Fitting a minibinder to the surface of MerR

The binder in this study covered a mostly helical patch of the bacterial regulatory protein MerR, where leucines and aromatic rings lay among polar and positively charged side chains. Every structure and binding outcome described here was computed, and none was measured.

The target sequence was: MQTYRTQELAVLTGVHPNTVRLYEKLQFITQANRKENGYRVFTELQVLQIRFARLALRSEVLHHGLRDQALCIIRLCAGLDFQGAMKAVDRYLSSIEEELVRARSAISDVQAILNSKHHERDFTLTRKQAATQIGVTLDTLRNWELNGLIHTKRKQNGYRIYDGDDLRRLCIIRTLRLAGYSLMSILRLLNQLDEDAEPALEMILNTPSCSEDIISVCDRLIVSLEAASDDAKSLRSLLPSMMQLSKPSTIPPDFG

The starting minibinder, 64 residues long, was: MLTEEERAEFRELFKKVFAEEEDNNEENAEAFIAELKIIFGQEFDSEDFEFLKELLKEYLKKKQ

Its first two helices and the loop between them faced the target. Each new design added edits to the working design, meaning the best binder so far.

The first design combined N28T and F32M. Binder Asn28, in the loop, had rested on target His16, and Phe32, in the second helix, on target Asn18 and Leu22. Predicted affinity fell. Thr28 only grazed the target and Met32 lost target Asn18, suggesting a looser fit.

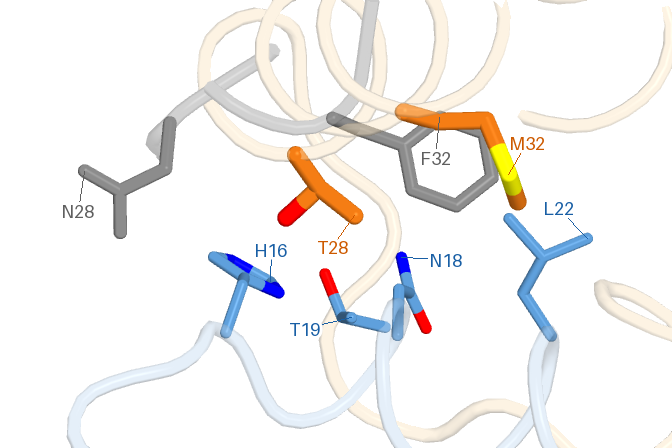
F32M and N28T, with old side chains gray, new ones orange, and target His16, Asn18, Thr19 and Leu22 blue. Here and below, any dashes link polar atoms that lie close in one sampled model; a bond that most other predictions lack is treated as absent in the text.

Next came V17W, N28L and I39Y. Besides Asn28, these replaced first-helix Val17, which met target Arg21, Leu22 and Lys25, and second-helix Ile39, nestled among target Leu22, Tyr23, Leu26 and Phe28. The design ranked far lower. It could not be placed reliably, perhaps because the larger rings lacked room.

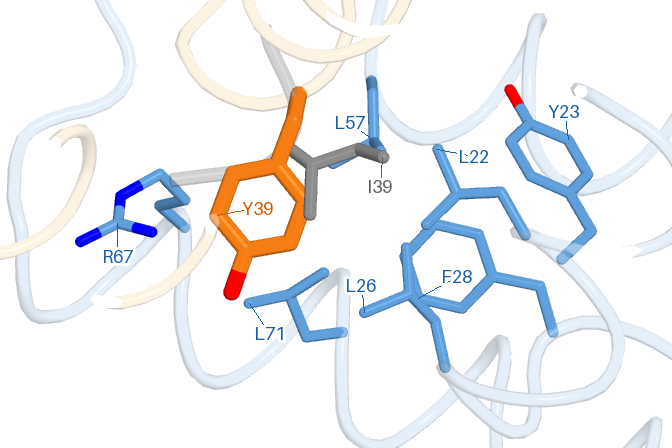
I39Y with target Leu22, Tyr23, Leu26 and Phe28.

E20D, E22L and E35Q changed three binder glutamates. Only Glu35, in the second helix, had steady partners: it touched target Thr19, hydrogen-bonded to Tyr23 and formed a salt bridge with Arg54. Predicted affinity dropped. Neutral Gln35 kept only target Thr19, so the missing charge pair was a plausible cause.

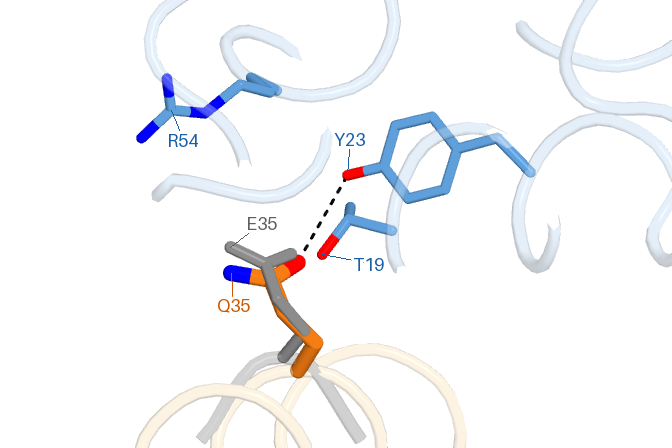
E35Q with target Thr19, Tyr23 and Arg54.

E27P and A31Q altered a loop glutamate that brushed target His16 and a second-helix alanine with no steady contact. This ranked higher and became the working design. Both new residues lightly touched target His16, and binder Asn25 gained a hydrogen bond to target Gln7. Proline restricts the backbone and may have steadied the loop, though neither edit was tested alone.

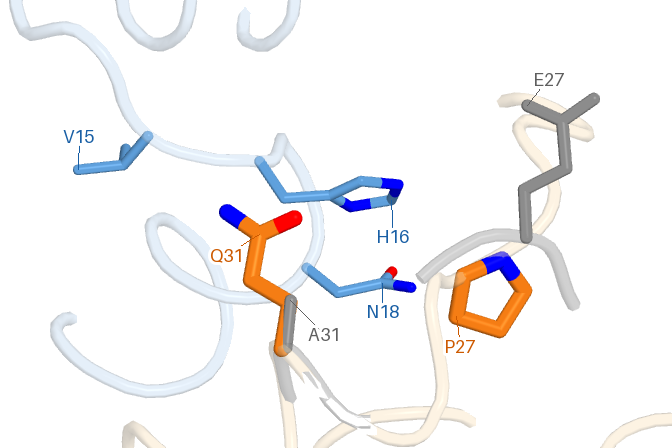
E27P and A31Q with target Val15, His16 and Asn18.

F18L, E22P and E35Q followed. Binder Phe18 had leaned on target Asn18, while Glu22 and Glu35 paired with target Arg40 and Arg54, respectively. Predicted affinity fell sharply. Leu18 lost contact and both salt bridges vanished, which probably outweighed Pro22 settling against target Tyr39.

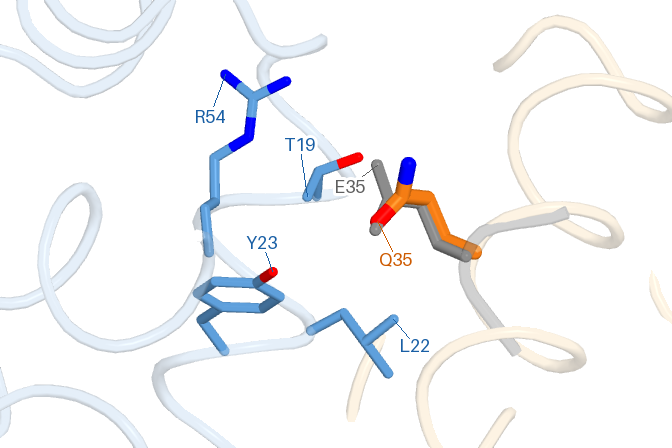
E35Q with target Thr19, Leu22, Tyr23 and Arg54.

D23E and I39R changed a loop aspartate paired with target Arg21 and the isoleucine in the target's hydrophobic patch. The result ranked far lower, with no trustworthy bound arrangement. A charged arginine was probably a poor match for those leucines and rings.

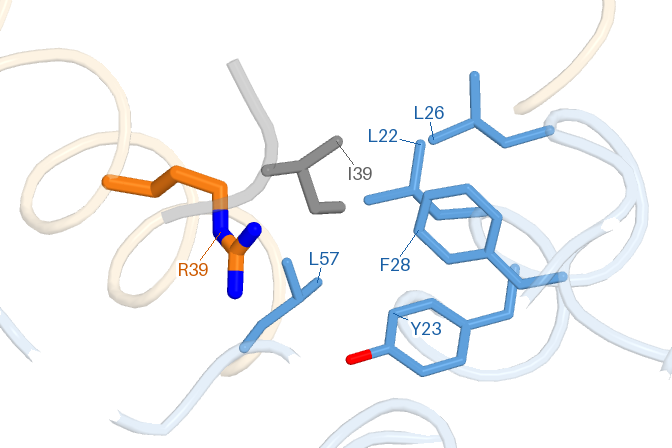
I39R with target Leu22, Tyr23, Leu26 and Phe28.

F32Y and I38D both lay in the second helix, where Phe32 covered target Asn18 and Leu22 and Ile38 made a backbone hydrogen bond to target Arg67. Predicted affinity dropped steeply. Asp38 kept that bond, but Tyr32 lost target Leu22, and binder Glu35 traded target Arg54 for other partners. The added polarity may have disturbed the helix's fit.

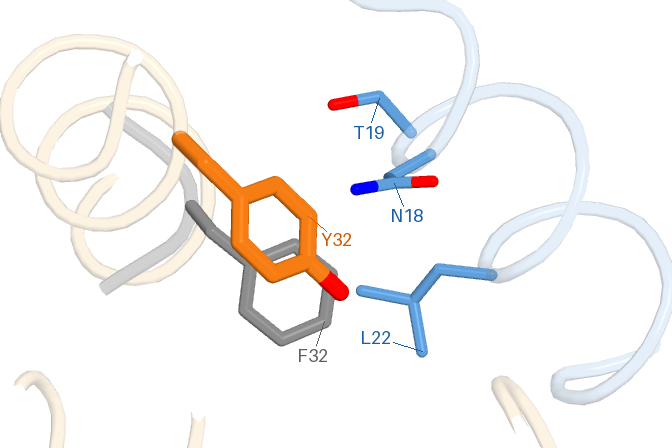
F32Y with target Asn18, Thr19 and Leu22.

E22L and E35L put leucines in place of the glutamates paired with target Arg40 and Arg54. This design ranked much lower, and its placement was uncertain. Leucine cannot form either salt bridge, a likely reason.

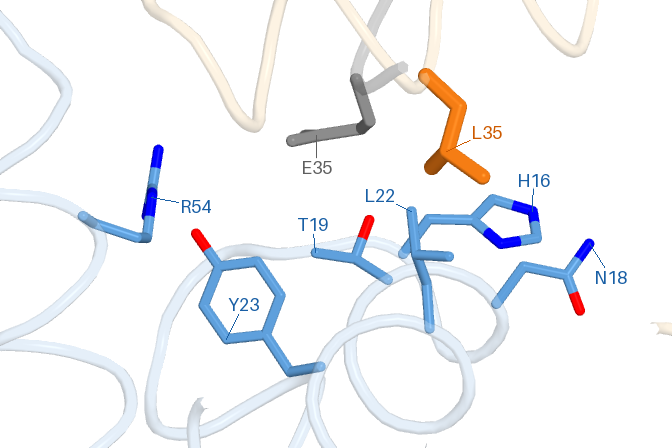
E35L with target Thr19, Tyr23 and Arg54.

V17Y and I39W revisited the valine beside target Leu22 and Lys25 and the isoleucine in the hydrophobic patch. Predicted affinity fell a long way. No dependable complex emerged, again hinting at too much bulk at one or both sites.

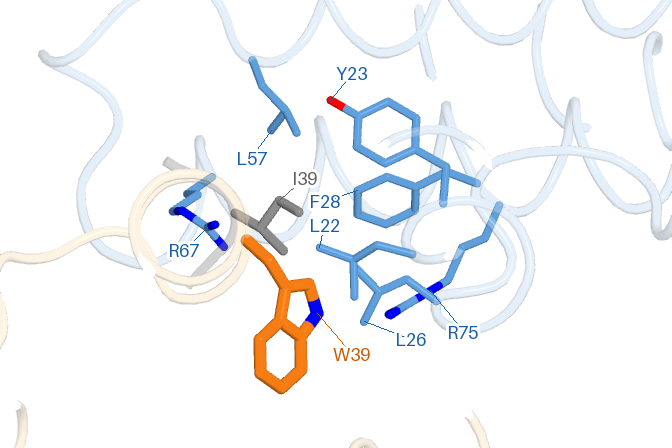
I39W with target Leu22, Tyr23, Leu26 and Phe28.

L13V and L36A shortened a leucine in each contacting helix. Both had touched target Leu22, and Leu13 also reached target Leu26. The design ranked lower. The binder shifted, with Val13 meeting target Lys25 and Leu26 and Ala36 out of contact. The longer side chains had probably helped seat it.

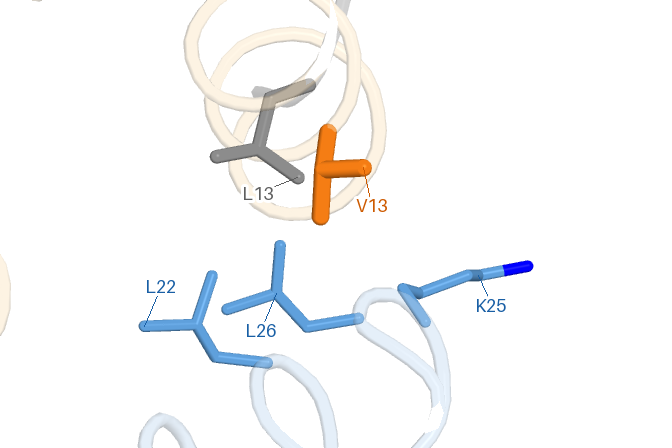
L13V with target Leu22, Lys25 and Leu26.

P27N and Q31K replaced two binder residues that skimmed target His16. Predicted affinity fell heavily. Neither newcomer held a contact, and binder Asn25 lost its bond to target Gln7. Such light contacts hardly explained so large a drop, so loop shape may have mattered.

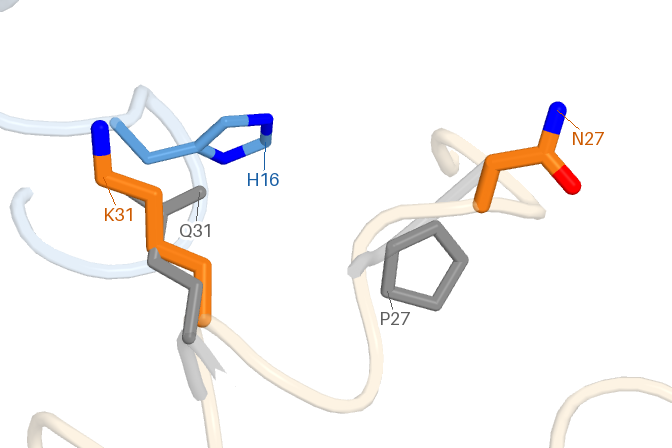
P27N and Q31K with target His16.

K16E and E35A changed a first-helix lysine lying against target Lys25 and the glutamate paired with target Arg54. The design came out lower. Glu16 kept its neighbor, but Ala35 merely brushed target Thr19, again implicating the lost salt bridge.

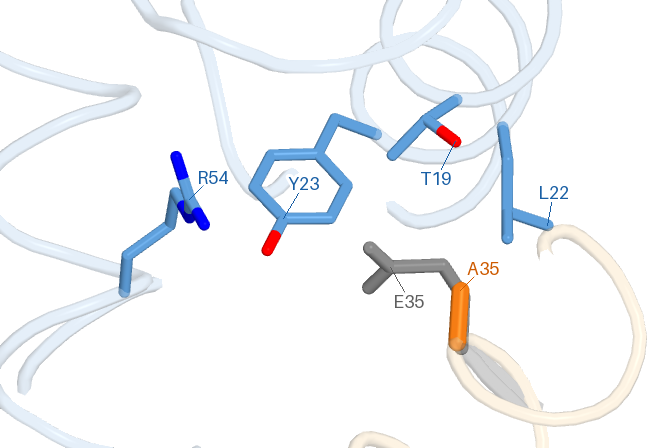
E35A with target Thr19, Leu22, Tyr23 and Arg54.

V17S and F32I altered two binder residues bordering target Leu22. Predicted affinity declined. Ile32 retained target Asn18 and Leu22, whereas Ser17 came away and neighboring binder residues lost contacts. A small polar side chain may have left the first helix poorly supported.

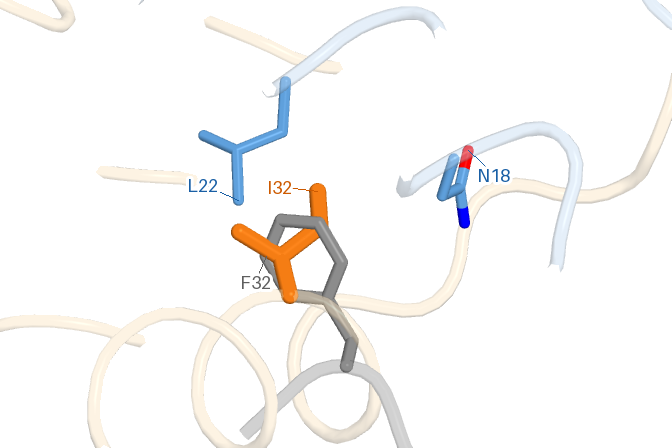
F32I with target Asn18 and Leu22.

E21D, Q42D and E43L changed loop residues that had no steady target partners. Predicted affinity rose, making this the working design. Asp21 formed a salt bridge with target Arg21, Asp42 and Leu43 grazed target Arg67, and binder Val17 and Glu20 gained backbone hydrogen bonds. Better pairing with the target's arginines may have helped, although no edit was isolated.

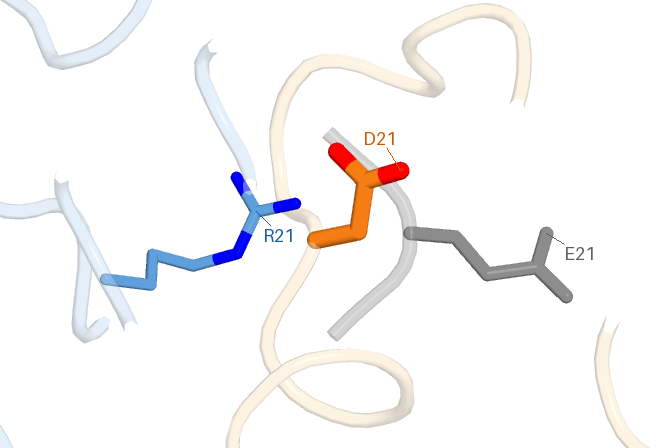
E21D with target Arg21.

K16Y, N25L and F32G came next. Binder Lys16 had touched target Lys25, Asn25 had hydrogen-bonded to target Gln7 and Arg21, and Phe32 had covered target Asn18 and Leu22. The design ranked far lower. Tyr16 gained bonds to target Arg21 and Arg40, apparently too little to offset a detached Leu25 and the missing ring at position 32.

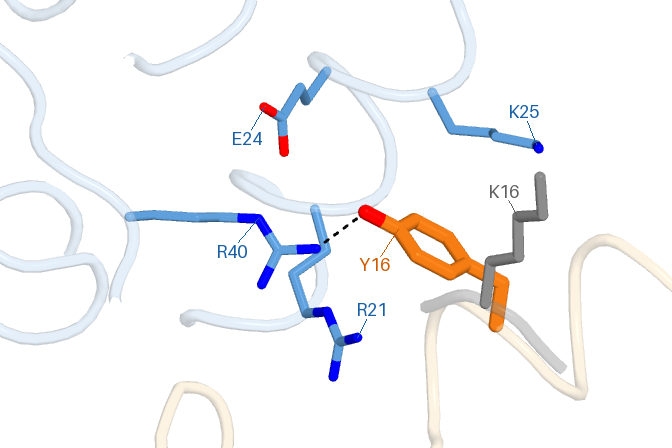
K16Y with target Arg21, Glu24, Lys25 and Arg40.

D23G and Q31N edited an aspartate by then paired with target Arg5 and a glutamine resting on target His16. Predicted affinity went down. Gly23 lost the salt bridge and the shorter Asn31 only skimmed target His16 and Thr19. Either change could have contributed.

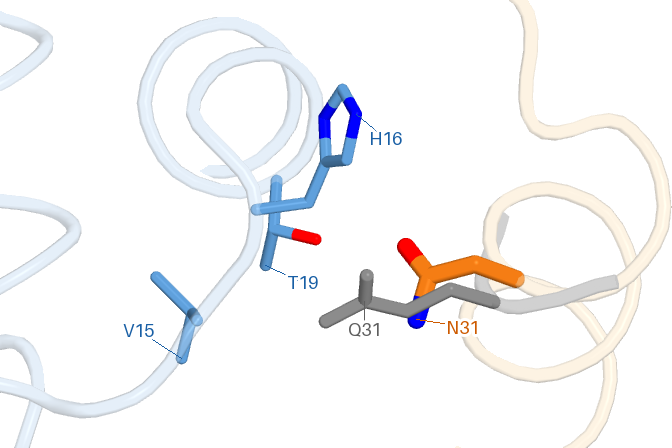
Q31N with target Val15, His16 and Thr19.

K37R and F40Y lay in the second helix, where Lys37 had no steady partner and Phe40 met target Leu26. This ranked higher and became the working design. Arg37 stayed out of contact, Tyr40 lightly touched target Leu26 and Arg67, and binder Asp42 settled against target His63, while Ile39 lost target Leu26. These contacts did not clearly explain the gain.

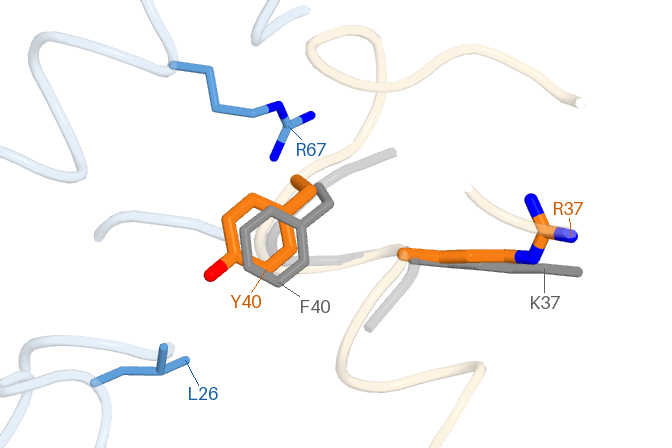
F40Y and K37R with target Leu26 and Arg67.

That design was the best overall, carrying E21D, E27P, A31Q, K37R, F40Y, Q42D and E43L. It ranked far above the start, with a confidently predicted interface.

Its sequence was: MLTEEERAEFRELFKKVFAEDEDNNEPNAEQFIAELRIIYGDLFDSEDFEFLKELLKEYLKKKQ

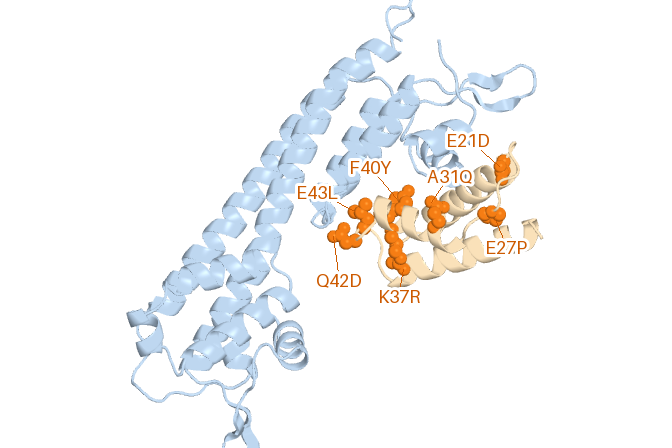
The final complex, with the target pale blue, the binder pale orange and side chains that differ from the start as orange spheres.

The predictions favored a closely fitted hydrophobic center: binder Leu13, Val17, Phe32 and Leu36 around target Leu22, Phe18 against target Asn18, and Ile39 against target Tyr23 and Phe28. Around it, they favored acids facing arginines, with binder Glu35 at target Arg54, Asp21 at target Arg21, Glu20 and Glu22 at target Arg40, Asp23 at target Arg5 and Asp42 at target Arg67. Near target Gln7 and His16, they preferred polar Asn25 and Gln31 with a rigid Pro27 between them.

Since edits always came in groups, the cautions were patterns across designs. The predictions disfavored large rings at binder positions 17 and 39, a charge at 39, smaller side chains in the hydrophobic center, replacements for Phe32, and loss of the negative charge at 35.